Side-chain chemistry at the interface between a nanobody and a MORN repeat protein

A protein surface that mixes acidic and nonpolar side chains poses two chemical problems at once. A binder must cover the nonpolar groups closely enough to displace water, yet any carboxylate it buries along the way needs a new polar partner. The target considered here, a MORN repeat variant from Streptomyces, presented such a surface, formed largely by β-strands. Variants of a nanobody were compared against it in rounds, each variant being made from the best design so far. All structures and binding outcomes were computational predictions, and none was measured experimentally.

Target sequence: MTSPKRIDIDDPEVDMDGGGNLSYKGEPFTGEVAEYAGDSLISLDEYADGVLHGKSQEWHLNGTLSSAGRAKHGHPVGTWKQWHPNGSIASERVFAAAGRTMLSDRAWDENGNLTREWQRNTD

Starting nanobody sequence: QLQLVESGGGLVQAGGSMRLSCAASGSFKFSPMGWHRQAPGKQRELVAAIARDAAMYDDSVKGRFTISRDNTKNTVYLQMNSLKVEDTAVYYCARLRFFYSPGLAYWGQGTQVTVSS

The two are predicted to dock like this:
């Protein structure tokens, strides 16, 4: 049984090829890849066999969540949310379970007013 | 937080050259980076993208534009040669979350390029 590992993307043992496959110490990496700004965690992404797969999260510098969603085999899937620094929802995008196809897109300003809305298969 | 700042735009005569720069406040060593453009009344469209060792270009700019990066300066460049009036647009730098899937890109503020006849 393999427990999740976390590595820093700026670690000198981290490398990425031209296809976006991430390795650590020469091996395809499985686990969490973190990015920091100073001591602040600003990004955390799950990888499987060197490819984005699982949870993907980002934070504003004030520590609030800025983006969250899931990837499957290097593609966004399901619902992706982004938030303004004040914590209000900024966008919600839905991707097909098979990846690559965006099914809907909604966005809001910092006061909660809808500013963009689109859905696939509308007449 | 990642910030992208474009510079180098302006007015240029057709047939001329211009280099755009995009400085990032954080590392993008492994992130795919791209240049997109938006002409008046049109959708934003991909111009060029670069990952670590691969670049791709829209057919309309192949052979004229070159994307490159300098990881020591956290900067990506777009060298534009043989400019045409139809290249007039606001050019945006982007950090692409997913290579070839631009729906979650982070965008700069843009720099205007105007090509006059």
């Amino acid at each position: 049984m393999t427990s999740p590992k976390r590595i820093d993307i700026d670690d000198p043992e981290v490398d990425m090829d031209g296809g976006g496959n991430l390795s650590y110490k020469g091996e395809p990496f499985t686990g969490e890849v973190a990015e920091y700004a100073g001591d602040s965690l600003i990004s955390l992404d799950e990888y499987a066999d060197g490819v984005l797969h699982g949870k993907s999260q980002e934070w504003h510098l004030n520590g609030t969540l800025s983006s969250a969603g899931r990837a499957k085999h290097g593609h966004p899937v399901g619902t992706w949310k982004q938030w303004h620094p004040n914590g209000s929802i900024a966008s919600e995008r839905v991707f097909a379970a098979a990846g690559r196809t965006m099914l809907s897109d909604r966005a809001w300003d910092e006061n909660g007013n809808l500013t963009r809305e689109w859905q696939r298969n509308t007449d | 937080q990642l910030q992208l700042v474009e510079s180098g735009g302006g007015l240029v005569q057709a047939g001329g050259s211009m280099r755009l720069s995009c400085a990032a406040s954080g590392s993008f060593k492994f992130s795919p980076m791209g240049w997109h453009r938006q002409a008046p009344g049109k959708q934003r469209e991909l111009v060029a993208a670069i990952a670590r060792d691969a670049a791709m270009y829209d057919d309309s700019v192949k052979g004229r534009f070159t994307i490159s990066r300098d990881n020591t300066k956290n900067t990506v460049y777009l060298q534009m040669n043989s400019l045409k009036v139809e290249d007039t647009a606001v050019y945006y730098c982007a950090r692409l979350r997913f290579f070839y899937s631009p729906g979650l890109a982070y965008w700069g503020q843009g720099t205007q390029v105007t090509v006059s006849s």

Residues were numbered sequentially along each chain, without an antibody numbering scheme. Every change was made in the nanobody, whose three binding loops are termed CDR1, CDR2 and CDR3.

(1) The first round combined Gly103Asn and Leu104Lys in CDR3. In the starting design, the backbone of Gly103 formed a hydrogen bond with target Arg93, while Leu104 rested against target Trp80 and Phe95. The calculation disfavored the pair, and the starting design was retained. No reliable binding geometry emerged. Placing a charged lysine where leucine had covered aromatic rings may have been costly, although the loss of glycine's backbone freedom could also have contributed.

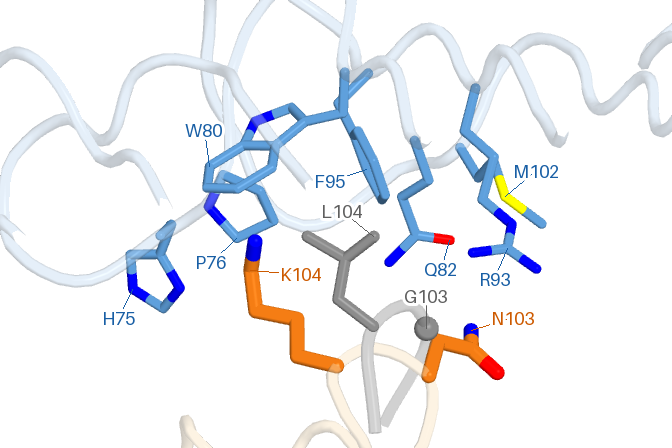
Leu104Lys and Gly103Asn are overlaid on the earlier design's pose, with old side chains in gray, new ones in orange and target residues, including Trp80, Arg93 and Phe95, in blue. Each close-up shows one of several predicted models, with close polar atoms joined by dashes; some don't hold up in repeat predictions, and the text doesn't count them.

(2) Asp53Gly in CDR2 was paired with Phe98Ser in CDR3. Asp53 only grazed target Gly18, whereas Phe98 sat in a pocket formed by target Leu52, Ala71, Gly74, His75, Pro76 and Trp80. This variant was disfavored and could not be placed on the target with confidence. A small, polar serine would leave the largely nonpolar pocket unfilled, which seemed the likelier cause, though the two changes were not separated.

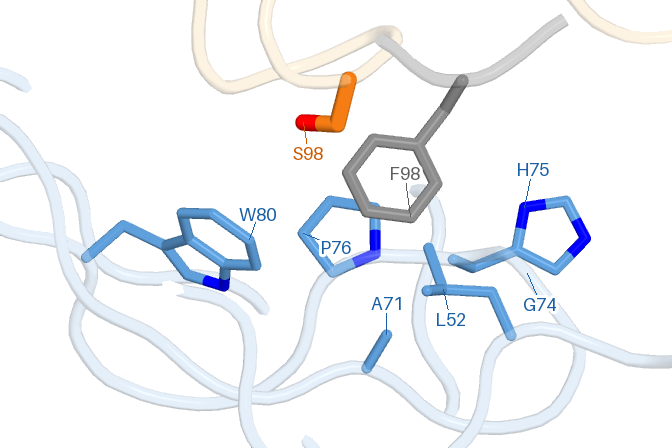
Phe98Ser is shown among target Leu52, Ala71, Gly74, His75, Pro76 and Trp80.

(3) Phe98Leu and Leu104Val altered both the occupant of that pocket and the residue lying against target Trp80 and Phe95. The result was disfavored relative to the starting design, and its contacts could not be assigned reliably. Both replacements were hydrophobic but smaller, suggesting that nonpolar character alone was insufficient and that at least one position also required a particular size or shape.

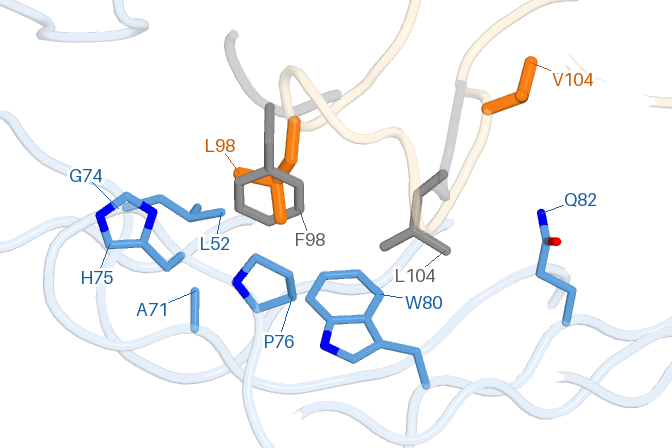
Phe98Leu and Leu104Val appear with target residues including Leu52, Pro76, Trp80 and Gln82.

(4) Phe98Ala reduced the ring in the pocket to a methyl group, and Ser101Gly removed a CDR3 side chain that had brushed target His75. The calculation disfavored this combination and gave no dependable model of the complex. Lost packing at position 98 was a plausible explanation, consistent with the serine and leucine variants, but glycine might also have loosened the loop.

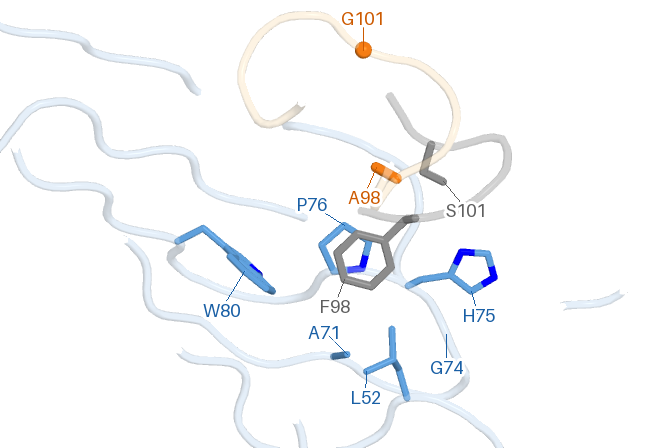
Phe98Ala and Ser101Gly are superimposed on the earlier design's pose beside target Leu52, His75, Pro76 and Trp80.

(5) Arg97Thr and Tyr106His changed the polar part of CDR3. Arg97 had formed salt bridges with target Asp45 and Glu58 and a hydrogen bond with target Ser56, while Tyr106 lay against the same glutamate and hydrogen-bonded to it. The variant was neither favored nor disfavored, and it was not carried forward. His106 kept the bond to Glu58, Thr97 made no persistent contact, and the nanobody shifted. Its Gln1 gained a backbone hydrogen bond with target Trp59, and its Ser27 bonded to target Asp10. Binder Phe98 reached target Met16 while losing Leu52, Ala71 and Gly74. The new contacts may have compensated for the missing salt bridges.

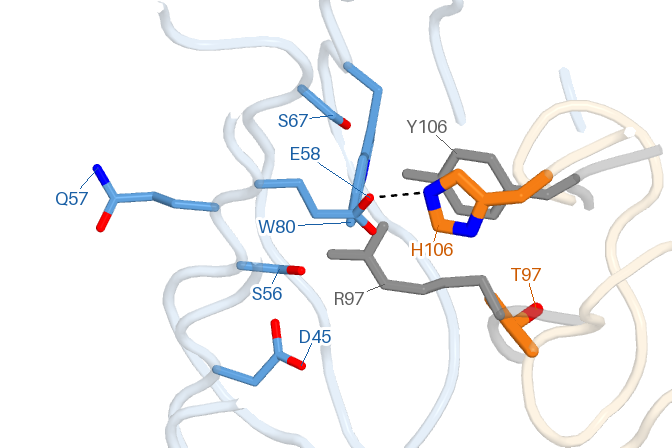
Arg97Thr and Tyr106His are drawn with target Asp45, Ser56, Glu58 and Trp80.

(6) Arg97Ile replaced the partner of target Asp45 and Glu58, and Leu104Phe enlarged the side chain facing target Trp80 and Phe95. Together they were disfavored by the calculation, which left the binding geometry uncertain. Isoleucine could offer the carboxylates no polar partner, and phenylalanine may have crowded its aromatic neighbors. Since the preceding round had tolerated the loss of Arg97, removal of its charge was unlikely to be the whole explanation.

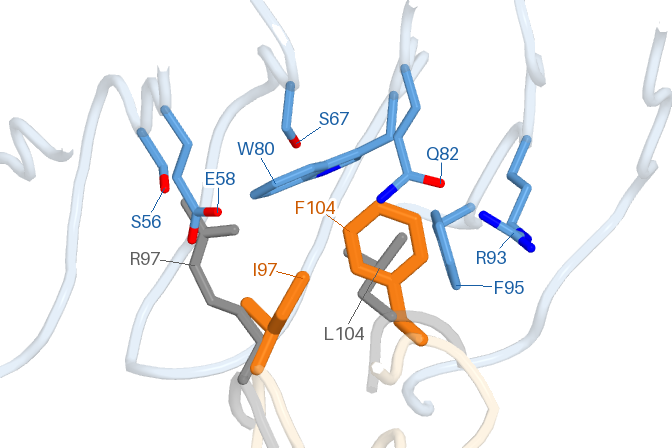
Leu104Phe and Arg97Ile are shown near target Ser56, Glu58, Trp80 and Phe95.

(7) Leu104Ile, made alone, exchanged the leucine on target Trp80 and Phe95 for its isomer. The calculation showed no clear preference, so the starting design remained the best design so far. Ile104 met the same aromatic residues, and in this background a side chain of equal volume and similar hydrophobicity apparently served about as well.

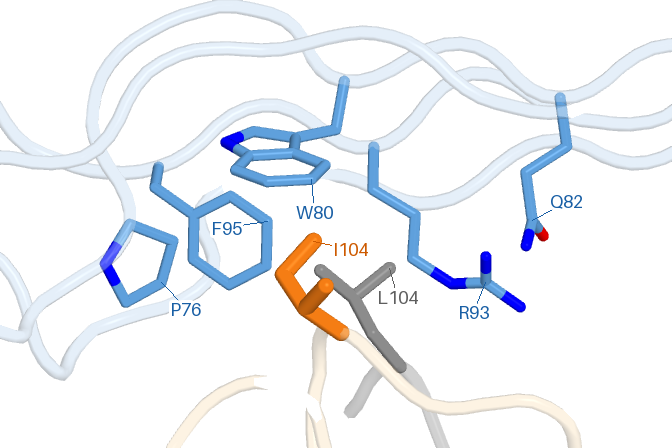
Leu104Ile is seen with target Pro76, Trp80, Gln82, Arg93 and Phe95.

(8) Ala51Leu and Arg52Val changed adjacent residues of CDR2. Ala51 had made only marginal contact with target Gly18, while Arg52 formed a salt bridge with target Asp15 and a hydrogen bond to the backbone of target Met16. The pair was strongly favored, and this variant became the best design so far. Both new side chains lay against Met16, with Val52 also reaching target Asp17. Better burial of the methionine probably outweighed the lost polar bonds, but the gain could not be assigned to either change alone.

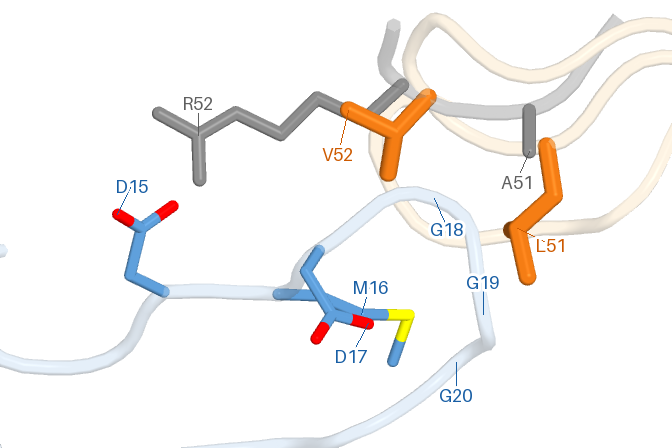
Arg52Val and Ala51Leu are shown beside the target segment from Asp15 to Gly20.

(9) Arg97Lys substituted one cation for another at the position that engaged target Asp45, Ser56 and Glu58. The calculation favored lysine, which was carried forward with Leu51 and Val52. Lys97 preserved the salt bridges, gave up the hydrogen bond to Ser56 and gained packing against target Trp80. Elsewhere, binder Leu2 met target Ile42, binder Val52 moved from target Asp17 to Gly18, and binder Ala54 lost contact with that glycine. The slimmer lysine may have fitted more easily between the acids and the tryptophan while still balancing their charge.

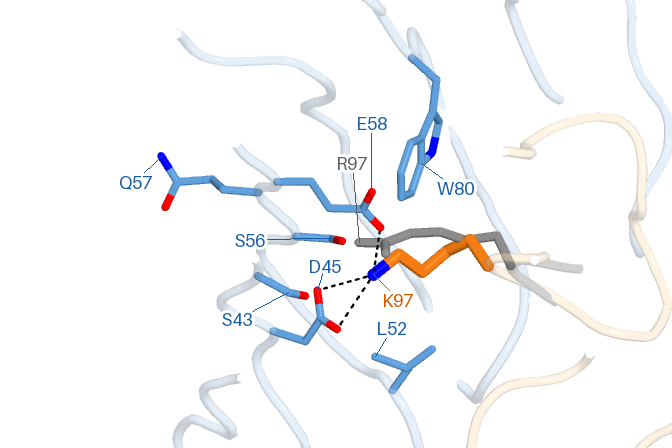
Arg97Lys appears among target Asp45, Ser56, Glu58 and Trp80.

(10) Phe30Tyr in CDR1 was combined with Ser101Asn. Phe30 covered target Ile9, Val14, Asp15 and Met16, and Ser101 now rested on target Pro76. The variant came out about level with the best design so far and was not adopted. Tyr30 retained the ring's contacts and added a hydrogen bond to the backbone of Val14, whereas Asn101 merely skimmed target Pro76, Phe95 and Arg100. CDR2 contacts rearranged, and packing was lost between binder Leu2 and target Ile42 and between binder Lys97 and target Glu58. Small gains and losses may have cancelled.

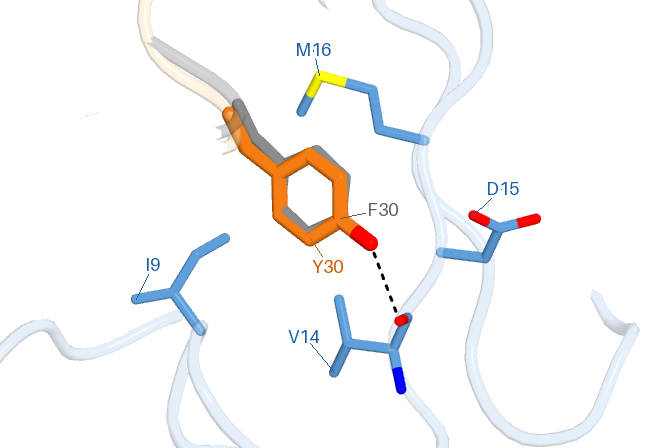
Phe30Tyr is drawn against target Ile9, Val14, Asp15 and Met16.

(11) Arg95Lys concerned a CDR3 residue that had paired with target Glu58 in the starting model but by this stage formed a salt bridge with target Glu35. The calculation was essentially indifferent, and arginine was kept. Lys95 made the same salt bridge, while binder Gln1 gained contact with target Leu61 and binder Val52 lost target Gly18. Either cation appeared able to satisfy this glutamate.

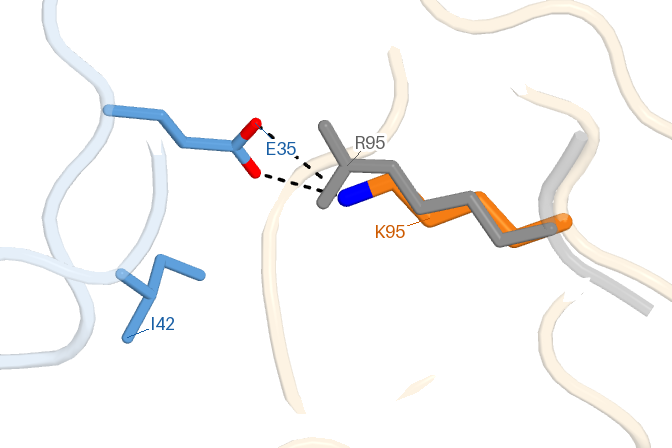
Arg95Lys is shown with target Glu35 and Ile42.

(12) Arg95Val replaced the cation next to target Glu35, and Gly103Lys added one where glycine had lightly touched target Arg93. This combination was strongly disfavored, with no trustworthy arrangement of the two proteins. Valine could not maintain the salt bridge, and lysine would bring bulk and like charge close to the target arginine. Either effect, or both, could have been responsible.

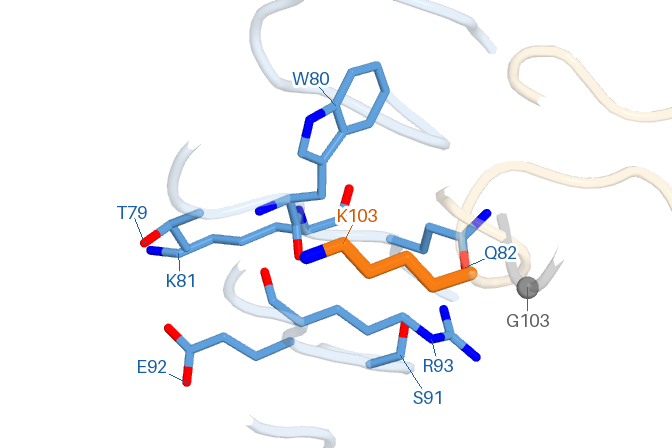
Gly103Lys is laid onto the earlier design's pose near target Trp80, Gln82, Glu92 and Arg93.

(13) Val52Ile and Ser101Tyr enlarged two side chains, the first in contact with target Met16 and Gly18 and the second with target Pro76. Neither the variant nor its parent was clearly favored, so the parent was retained. Ile52 touched only Met16. Tyr101 lay against target Pro76 and Phe95 and hydrogen-bonded to target His75 and the backbone of target Gly99. The contacts did not explain why these additions brought no predicted advantage.

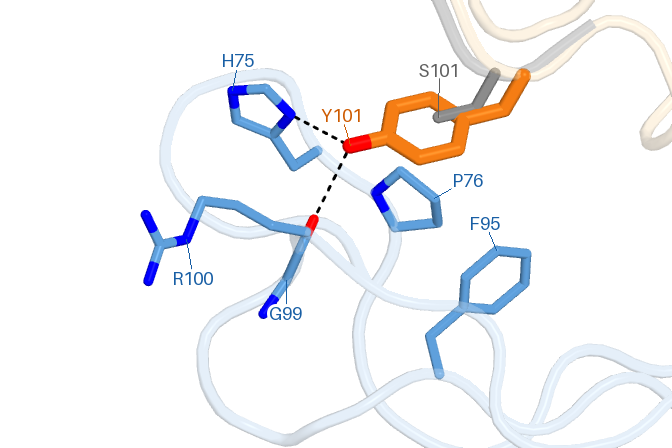
Ser101Tyr appears with target His75, Pro76, Phe95, Gly99 and Arg100.

(14) Val52Arg restored the starting residue where valine had touched target Met16 and Gly18, while Leu104Ile changed a side chain now lying on target Pro76, Trp80 and Phe95. The calculation favored the pair, and both changes entered the best design so far. Arg52 recovered its salt bridge with target Asp15 and its bond to the Met16 backbone, and it also packed against that methionine. Ile104 kept the partners of leucine. Arginine may have added polar bonds without sacrificing packing, or isoleucine may have fitted more closely, and this round could not distinguish between them.

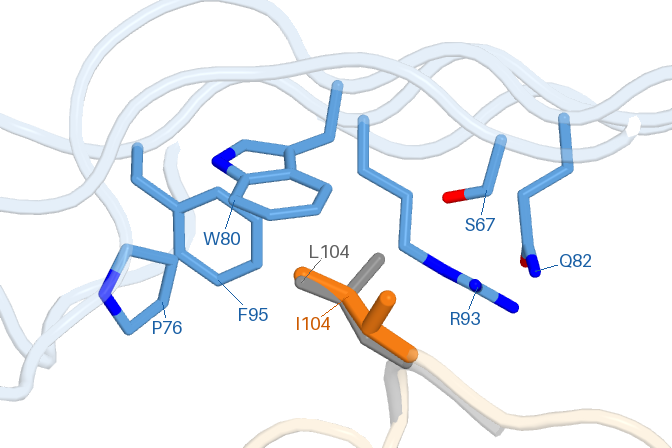
Leu104Ile is shown alongside target Pro76, Trp80, Gln82 and Phe95.

(15) Phe98Glu, a single change, replaced the ring enclosed by target Leu52, Ala71, Gly74, His75, Pro76 and Trp80. Glutamate was strongly disfavored, and the complex could no longer be modelled with confidence. Here the effect belonged to position 98 alone. It probably reflected both the loss of aromatic packing and the cost of stripping water from a carboxylate in a mostly nonpolar pocket.

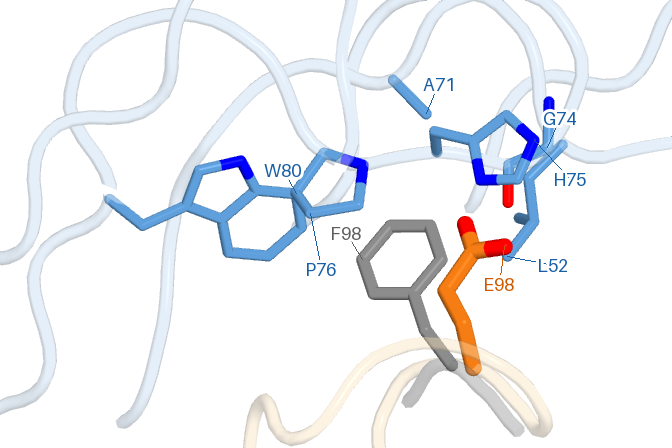
Phe98Glu is overlaid on the earlier design's pose among target Leu52, Ala71, His75, Pro76 and Trp80.

(16) Leu51Val shortened a residue in glancing contact with target Met16, Gly18 and Gly20, and Phe98Asn put an amide in place of the ring in the pocket. The calculation strongly disfavored the variant and yielded no reliable contacts. Every earlier variant lacking Phe98 had also been disfavored, so asparagine was the more probable cause, although a contribution from Val51 could not be excluded.

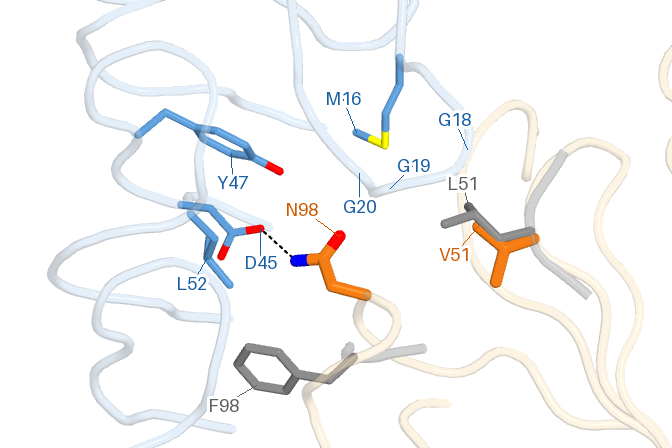
Phe98Asn and Leu51Val are drawn with target Met16, Gly18, Gly20, Tyr47 and Leu52.

(17) Ile104Leu, made alone, returned leucine to the position covering target Pro76, Trp80 and Phe95. It was strongly disfavored, and isoleucine stayed. Leu104 still met the aromatic residues but no longer reached Pro76. In addition, binder Gln1 lost its hydrogen bonds with target Glu58 and Trp59, and binder Leu2 lost target Ile42. Isoleucine, which branches nearer the backbone, may have held CDR3 in a way that also seated the nanobody's N-terminus. Because the isomers had been interchangeable in round 7, any such effect evidently depended on the surrounding sequence.

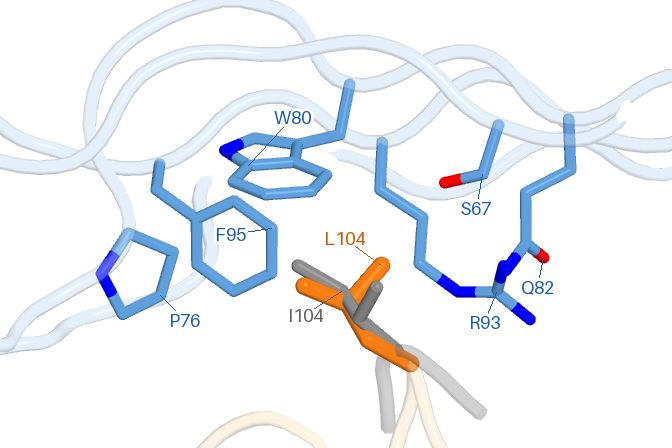
Ile104Leu is seen beside target Pro76, Trp80, Gln82 and Phe95.

The best design overall was that of round 14, which differed from the start by Ala51Leu, Arg97Lys and Leu104Ile. It was strongly favored over the starting design, and its interface was predicted with confidence.

Final nanobody sequence: QLQLVESGGGLVQAGGSMRLSCAASGSFKFSPMGWHRQAPGKQRELVAAILRDAAMYDDSVKGRFTISRDNTKNTVYLQMNSLKVEDTAVYYCARLKFFYSPGIAYWGQGTQVTVSS

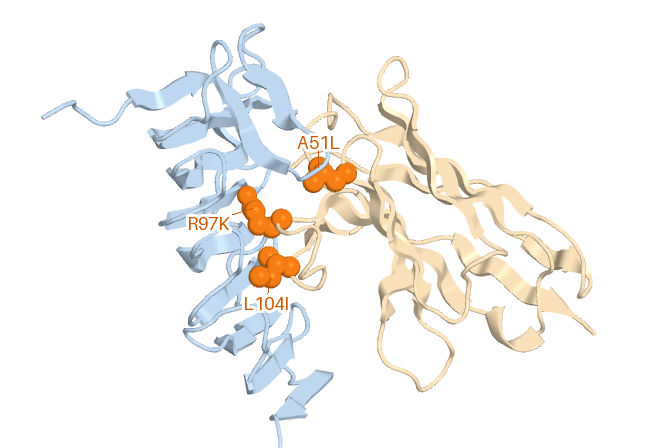
The whole final complex is shown with the target in pale blue, the nanobody in pale orange and the side chains that differ from the start as orange spheres.

Taken together, the predictions favored a binder with a closely fitted nonpolar center. Phe98 filled the pocket between target Leu52, Pro76 and Trp80, and Ile104 covered the adjoining surface out to target Phe95, outperforming leucine in the final background. A second patch, around target Met16, was served by an aromatic ring at binder position 30 and by Leu51 with Arg52. Leu51 was never tested alone, and valine or isoleucine was also accommodated next to it.

Around these patches, the favored design matched target acids with binder cations: Arg52 with Asp15, Arg95 with Glu35, and Lys97 with Asp45 and Glu58. Lysine was preferred to arginine at position 97, whereas either served at 95. The framework residues Gln1 and Leu2 added further contacts, as did a hydrogen bond from the backbone of binder Ala105 to target Gln82. Variants with extra hydrogen bonds from positions 30 or 101 showed no clear gain. The predictions argued most consistently against a smaller, polar or charged residue at position 98. On the weaker evidence of paired changes, they also argued against lysine, valine or phenylalanine at 104, asparagine or lysine in place of Gly103, and nonpolar replacements for the cations at 95 and 97.